# Tuning a nanobody against an AMP-binding enzyme domain

The target is an AMP-binding enzyme C-terminal domain-containing protein from Actinomycetes.

Target sequence: MIIRGGENIYPKEIESHIATHPALLESAVVGAAHPTLGEVPVAYVVAHPGDSRTVEEVLAHCSVGLMKVKVPARLIVLESLPRNPIGKIDKPELRRRTAPF

Starting nanobody: QVQLVESGGGSVQAGGSLRLSCAASGSISSFSEMGWFRQAPGKEREGVAALLVVYDEGYYADSVKGRFTVSLDNAKNTVYLQMNSLKPEDTALYYCAAEPKVSTIPKPYGVYDYWGQGTQVTVSA

Numbering is sequential along each chain, not by an antibody scheme. The nanobody's CDR2 loop covers the target's His34 to Val40 and Lys68 to Ala73. Its CDR3 pairs backbone to backbone with the target strand at Leu75 and Val77, then reaches Arg97 and Pro100.

Nothing here is measured in a laboratory: structures and outcomes alike are computed. Each trial mutates the incumbent, the best binder so far.

## Trial 1

Val54 to Ala with Tyr109 to Arg is predicted to be neutral for binding. These binder positions give up their packing on target Val71, Ala73 and Pro100. New hydrogen bonds from binder Ser32 and Lys101 to the target backbone may compensate. The starting design remains the incumbent.

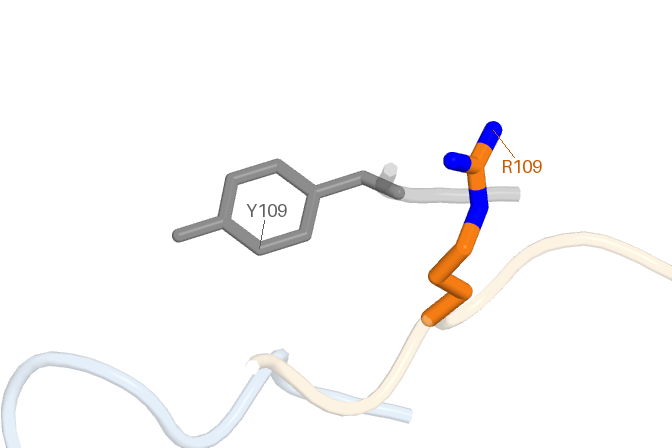
Tyr109 to Arg, old binder overlaid on the new pose, with old side chains gray, new ones orange and target residues blue in close-ups, though none is near enough here. Each close-up shows one of several predicted models, with close polar atoms joined by dashes; some don't hold up in repeat predictions, and the text doesn't count them.

## Trial 2

The binder with Ser32 to Asp, Val54 to Asn, Tyr55 to Phe and Tyr59 to Phe is predicted to underperform the incumbent badly. No reliable pose emerges. Phe55 lacks the hydroxyl that could bond to target Val71's backbone, but any of the four mutations could be responsible.

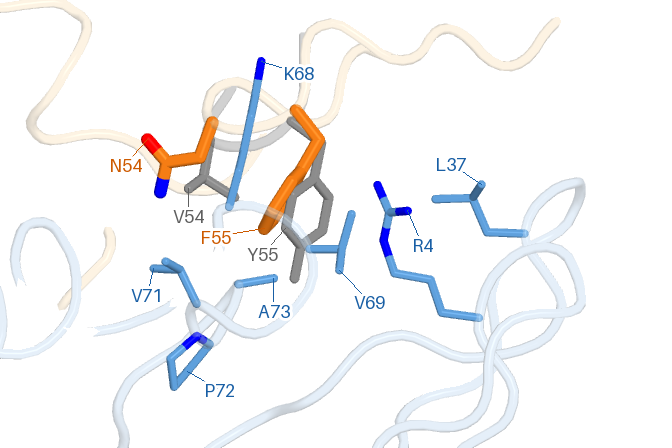
Tyr55 to Phe and Val54 to Asn, overlaid on the earlier pose near target Lys68, Val71 and Ala73.

## Trial 3

With Leu52 to Thr and Glu57 to Trp, the binder should bind far less avidly, according to the model, which cannot place it confidently. Threonine may be too short to cover target His34 and Phe101, or tryptophan too bulky beside target Leu37.

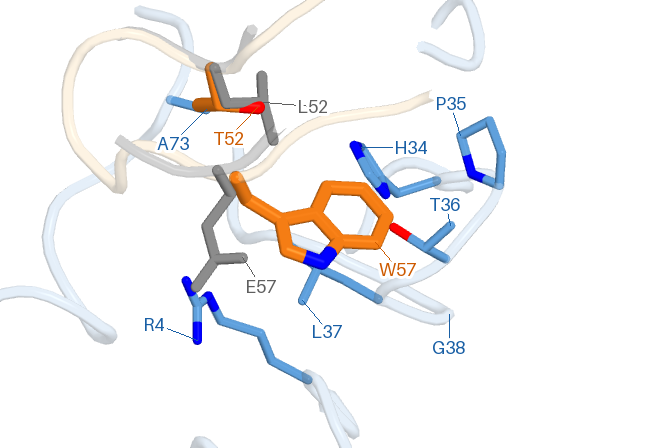
Leu52 to Thr and Glu57 to Trp, overlaid on the earlier pose near target His34 and Leu37.

## Trial 4

The predicted consequence of Tyr55 to Pro is greatly weakened binding, with no dependable pose. The tyrosine lies against target Arg4, Val40, Lys68, Val69 and Ala73 and hydrogen-bonds to Val71's backbone. Proline offers neither that reach nor a donor, and may also distort CDR2.

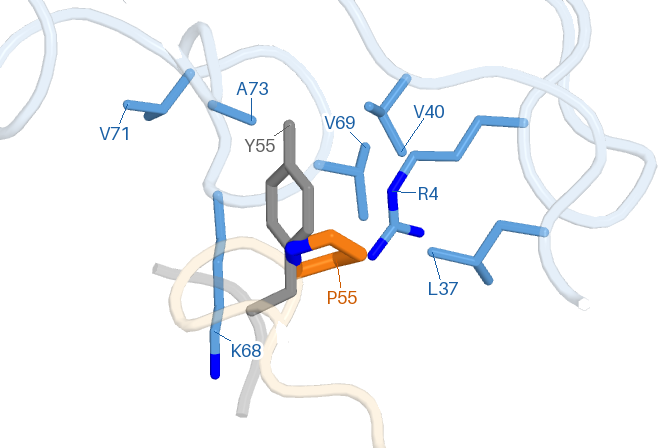
Tyr55 to Pro, overlaid on the earlier pose near target Arg4, Val40 and Val71.

## Trial 5

The variant with Leu52 to Glu and Tyr109 to Lys is judged a far worse binder in prediction, and its placement is uncertain. Both mutations put charges where side chains packed against target rings: His34 and Phe101 for the leucine, Pro100 for the tyrosine.

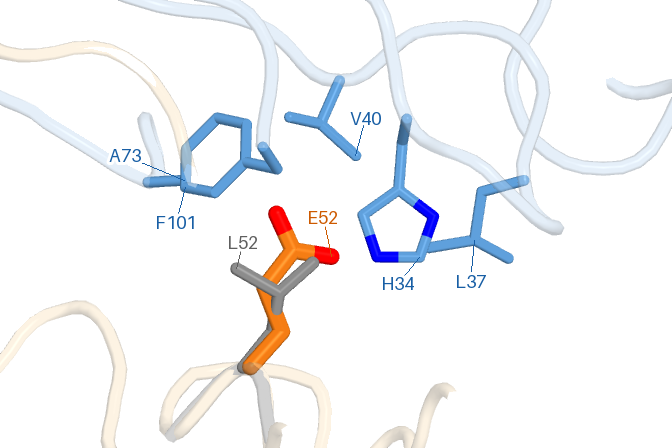
Leu52 to Glu, overlaid on the earlier pose near target His34 and Phe101.

## Trial 6

After Tyr55 to Ile, Glu57 to Ala, Tyr59 to Trp and Lys101 to Asn, predicted affinity falls sharply. No trustworthy pose remains. Losing binder Tyr55 could suffice, as trial 4 suggests, although the other mutations alter residues touching target Leu37, His34 and Leu59.

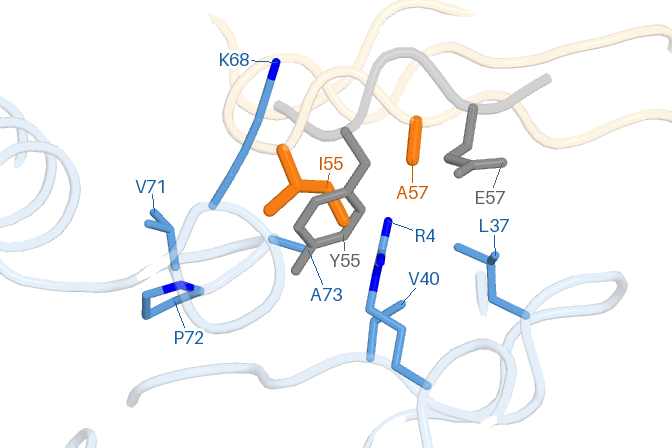
Tyr55 to Ile and Glu57 to Ala near target Arg4, Leu37 and Val71.

## Trial 7

Ser32 to Thr, Lys101 to Leu, Pro106 to Met and Tyr109 to Val together make a predicted loser for binding. Binder Thr32 gains packing on target Arg74 and Phe101, and Val109 still meets target Pro100. However, binder Leu101 loses the backbone bond to target Leu75, and Met106 loses target Ile76. Loosened strand pairing may outweigh the gains.

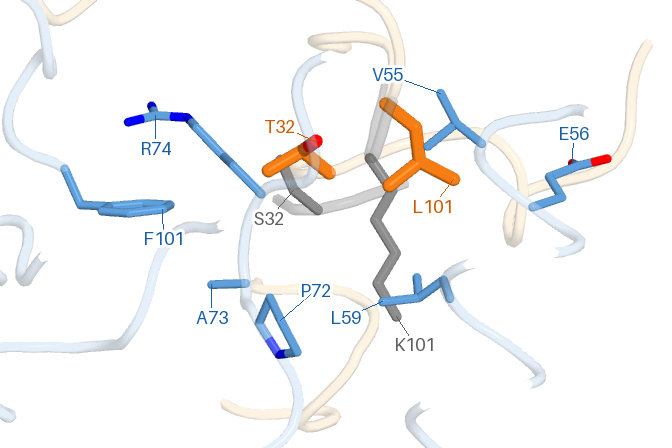
Lys101 to Leu and Ser32 to Thr near target Val55, Leu59 and Arg74.

## Trial 8

The binder with Ser32 to Gly, Tyr59 to Asp, Val102 to Leu and Thr104 to Ser falls far short of the incumbent in predicted binding. The model finds no convincing pose. Aspartate removes a ring from target His34 and Pro35, while leucine may crowd target Val55, Leu59 and Leu75.

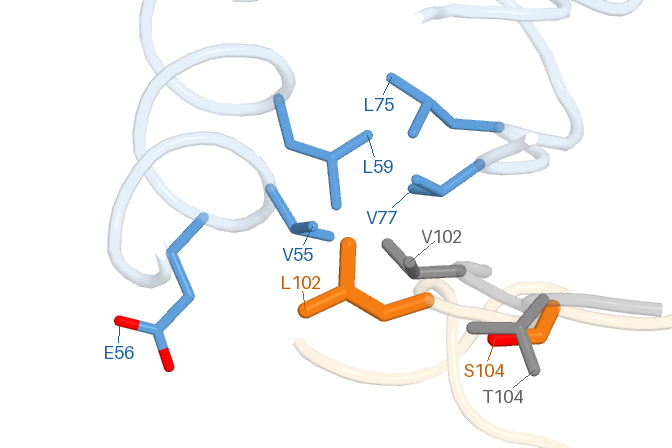
Val102 to Leu and Thr104 to Ser near target Val55, Leu75 and Val77.

## Trial 9

With Val54 to Trp, Tyr55 to Glu, Glu57 to Tyr and Tyr59 to Gln, the binder is expected to bind far less avidly. Its pose is unresolved. Both CDR2 tyrosines give way to smaller polar residues, which plausibly suit the target's nonpolar Val40, Val69 and Pro35 poorly.

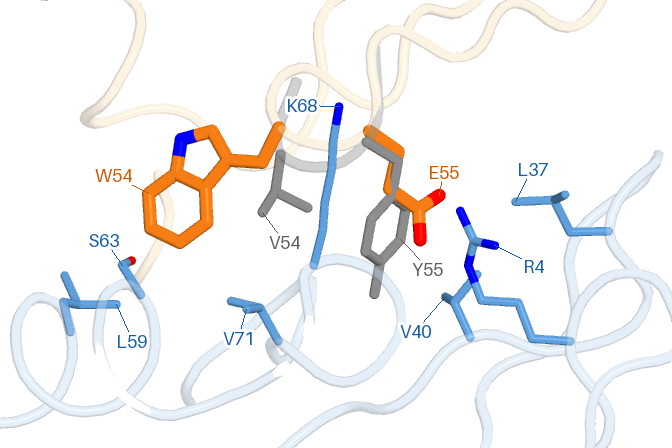
Tyr55 to Glu and Val54 to Trp, overlaid on the earlier pose near target Arg4, Val40 and Val71.

## Trial 10

The predicted consequence of Tyr109 to Lys is strengthened binding. Lysine keeps the packing on target Pro100 and adds a hydrogen bond to the backbone of Phe101, the target's last residue. Binder Ser32 also bonds to target Ala73's backbone. This variant becomes the incumbent, and its result points to Leu52 to Glu as the problem in trial 5.

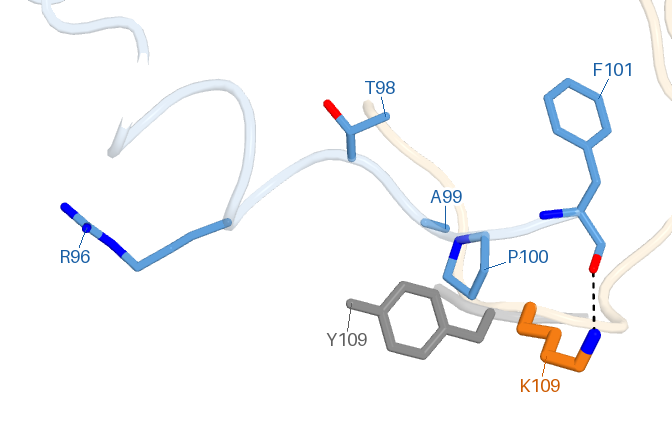
Tyr109 to Lys near target Ala99, Pro100 and Phe101.

## Trial 11

The variant with Lys101 to Tyr and Ile105 to Arg is judged better in predicted binding. Binder Tyr101 keeps lysine's contact with target Leu59 and backbone bond to Leu75, adds packing along Pro72 to Leu75, and hydrogen-bonds to Pro72's backbone. Binder Arg105, like isoleucine, only grazes target Ile76, so tyrosine is the likelier contributor. Although binder Glu99 loses its salt bridge to target Arg74, both mutations are carried forward.

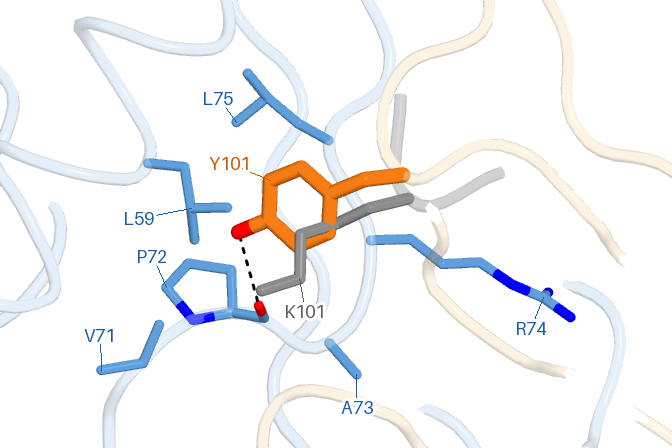
Lys101 to Tyr near target Leu59, Pro72 and Leu75.

## Trial 12

As a result of Val54 to Ile and Ser103 to Trp, predicted affinity decreases. Isoleucine adds contact with target Leu59, and tryptophan covers target Arg74 and Ile76 while keeping the strand pairing. Yet binder Tyr59 and Lys109 lose contacts with target Phe101, and binder Pro106 leaves target Arg97. The added bulk may displace these neighbors.

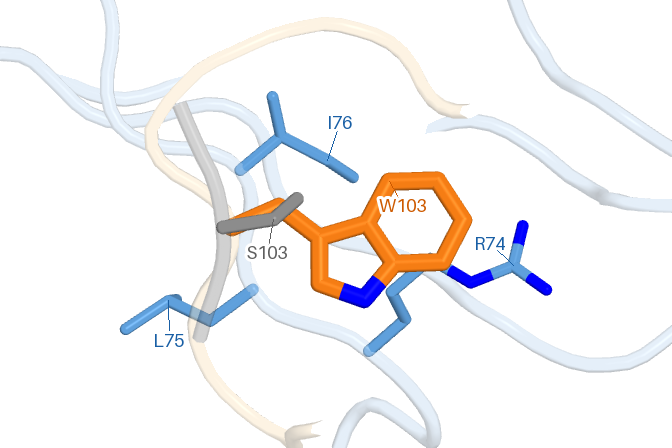
Ser103 to Trp near target Arg74, Leu75 and Ile76.

## Trial 13

Leu52 to Ala is a predicted loser for binding. Leucine rests against target His34 and Phe101, whereas alanine only brushes His34. Together with trials 3 and 5, this suggests that the position needs a sizeable hydrophobic side chain.

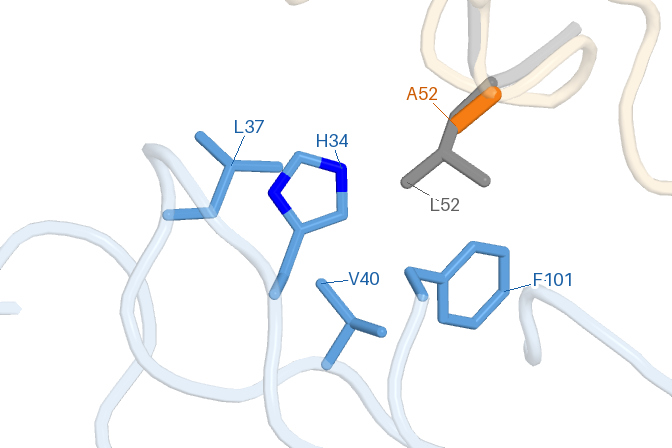
Leu52 to Ala near target His34 and Phe101.

## Trial 14

The binder with Tyr101 to Met is predicted to underperform the incumbent. Methionine retains the backbone bond to target Leu75 but loses the packing on Pro72 and Leu75 and the hydrogen bond to Pro72. Hydrophobicity alone seems insufficient here.

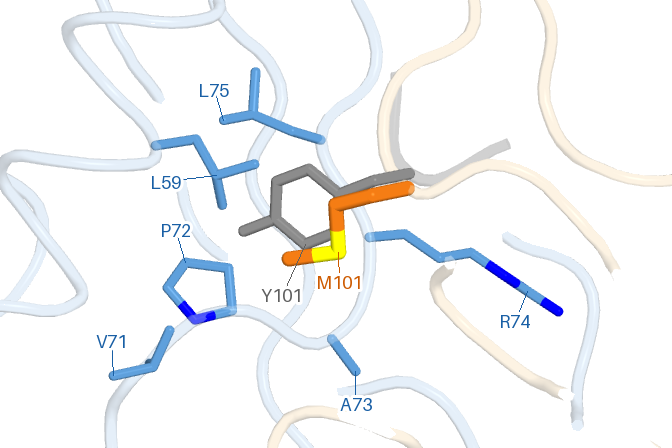
Tyr101 to Met near target Leu59, Pro72 and Leu75.

## Trial 15

With Tyr101 to His, the binder is expected to bind less avidly. Histidine hydrogen-bonds to the backbone of target Pro72 and Ala73, but packs only against Leu59 and Arg74. As with methionine, binder Tyr55 loses its bond to target Ala73. Tyrosine probably benefits from combining a broad ring with a donor.

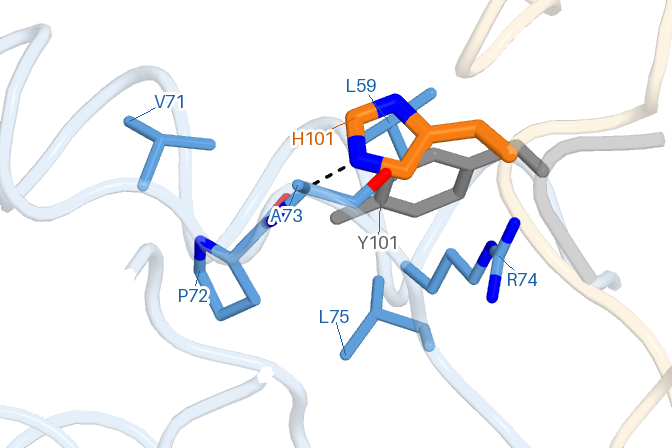
Tyr101 to His near target Pro72, Ala73 and Arg74.

## Trial 16

The predicted consequence of Tyr55 to Arg is greatly weakened binding. Arginine still touches target Arg4, Lys68 and Val69, but loses Val40, Ala73 and the tyrosine's hydrogen bonds. Its positive charge also sits close to target Arg4, probably adding repulsion.

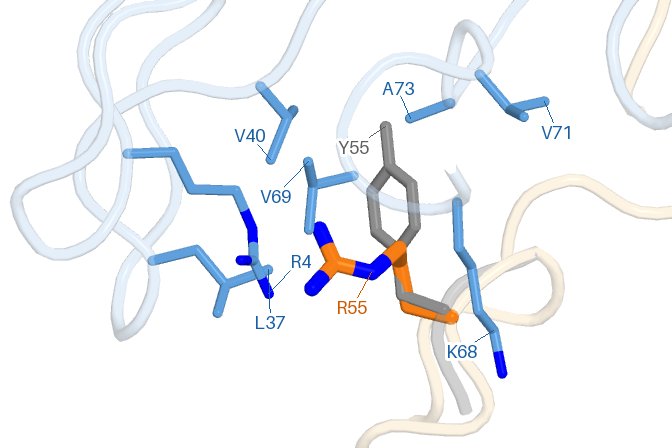
Tyr55 to Arg near target Arg4, Lys68 and Val71.

## Trial 17

The variant with Tyr59 to Leu and Pro108 to Val is judged worse in predicted binding. Binder Leu59 keeps target Pro35 but loses His34 and Phe101. Binder Val108 makes no consistent contact, where proline grazed target Ala99, and binder Lys109 also releases target Phe101. Either mutation may loosen the hold on the target's tail.

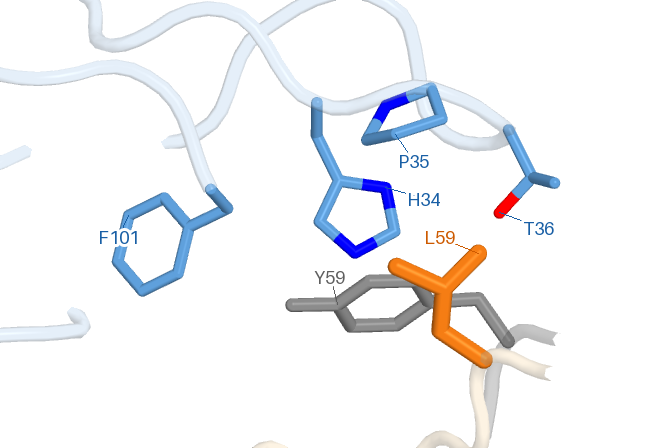
Tyr59 to Leu near target His34, Pro35 and Phe101.

## Trial 18

As a result of Glu33 to Arg, Glu57 to Ile, Arg105 to Gly and Lys107 to Gln, predicted affinity increases. On the binder, Arg33 packs against target Phe101, Ile57 offers a nonpolar partner to target Leu37, and Gln107 meets target Arg97. Gly105 adds a backbone bond to target Val77, perhaps through its flexibility, and binder Glu99 regains its salt bridge to target Arg74.

These gains apparently outweigh binder Arg33's like charge near target Arg74 and binder Lys109's lost hold on target Phe101. All four mutations are kept, though none can be credited alone.

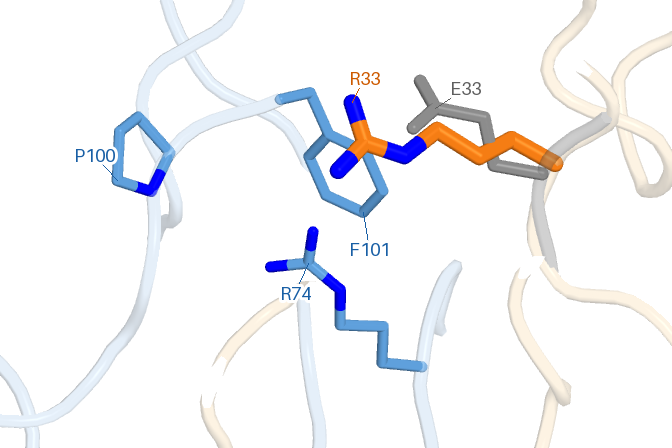
Glu33 to Arg near target Arg74, Pro100 and Phe101.

## The resulting design

The trial 18 variant is the overall best, with a confidently modelled interface and far better predicted binding than the start. It carries Glu33 to Arg, Glu57 to Ile, Lys101 to Tyr, Ile105 to Gly, Lys107 to Gln and Tyr109 to Lys.

Final sequence: QVQLVESGGGSVQAGGSLRLSCAASGSISSFSRMGWFRQAPGKEREGVAALLVVYDIGYYADSVKGRFTVSLDNAKNTVYLQMNSLKPEDTALYYCAAEPYVSTGPQPKGVYDYWGQGTQVTVSA

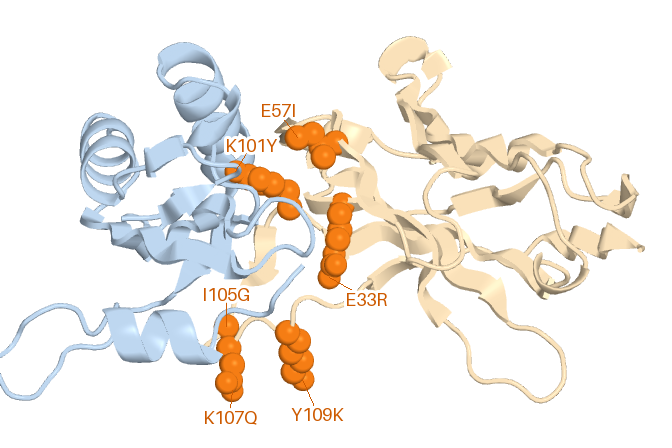
The final complex, target pale blue and binder pale orange, with side chains that differ from the start as orange spheres.

## What this target wants

The predictions favor tyrosines at binder positions 55 and 101, each combining broad packing with hydrogen bonds to the target backbone between Val71 and Ala73. They favor binder Leu52 against target His34 and Phe101 and, less certainly, a ring at binder position 59.

In CDR3, they favor intact backbone pairing with target Leu75 and Val77, here made by binder Tyr101, Ser103 and Gly105. Lysine at binder position 109 helps when introduced, although its contacts do not persist. Binder Arg33, Ile57, Gly105 and Gln107 are supported only as a group.

The predictions argue against replacing binder Tyr55, especially with a positive charge beside target Arg4, against shrinking or charging position 52, and against adding bulk at positions 54 and 103 together.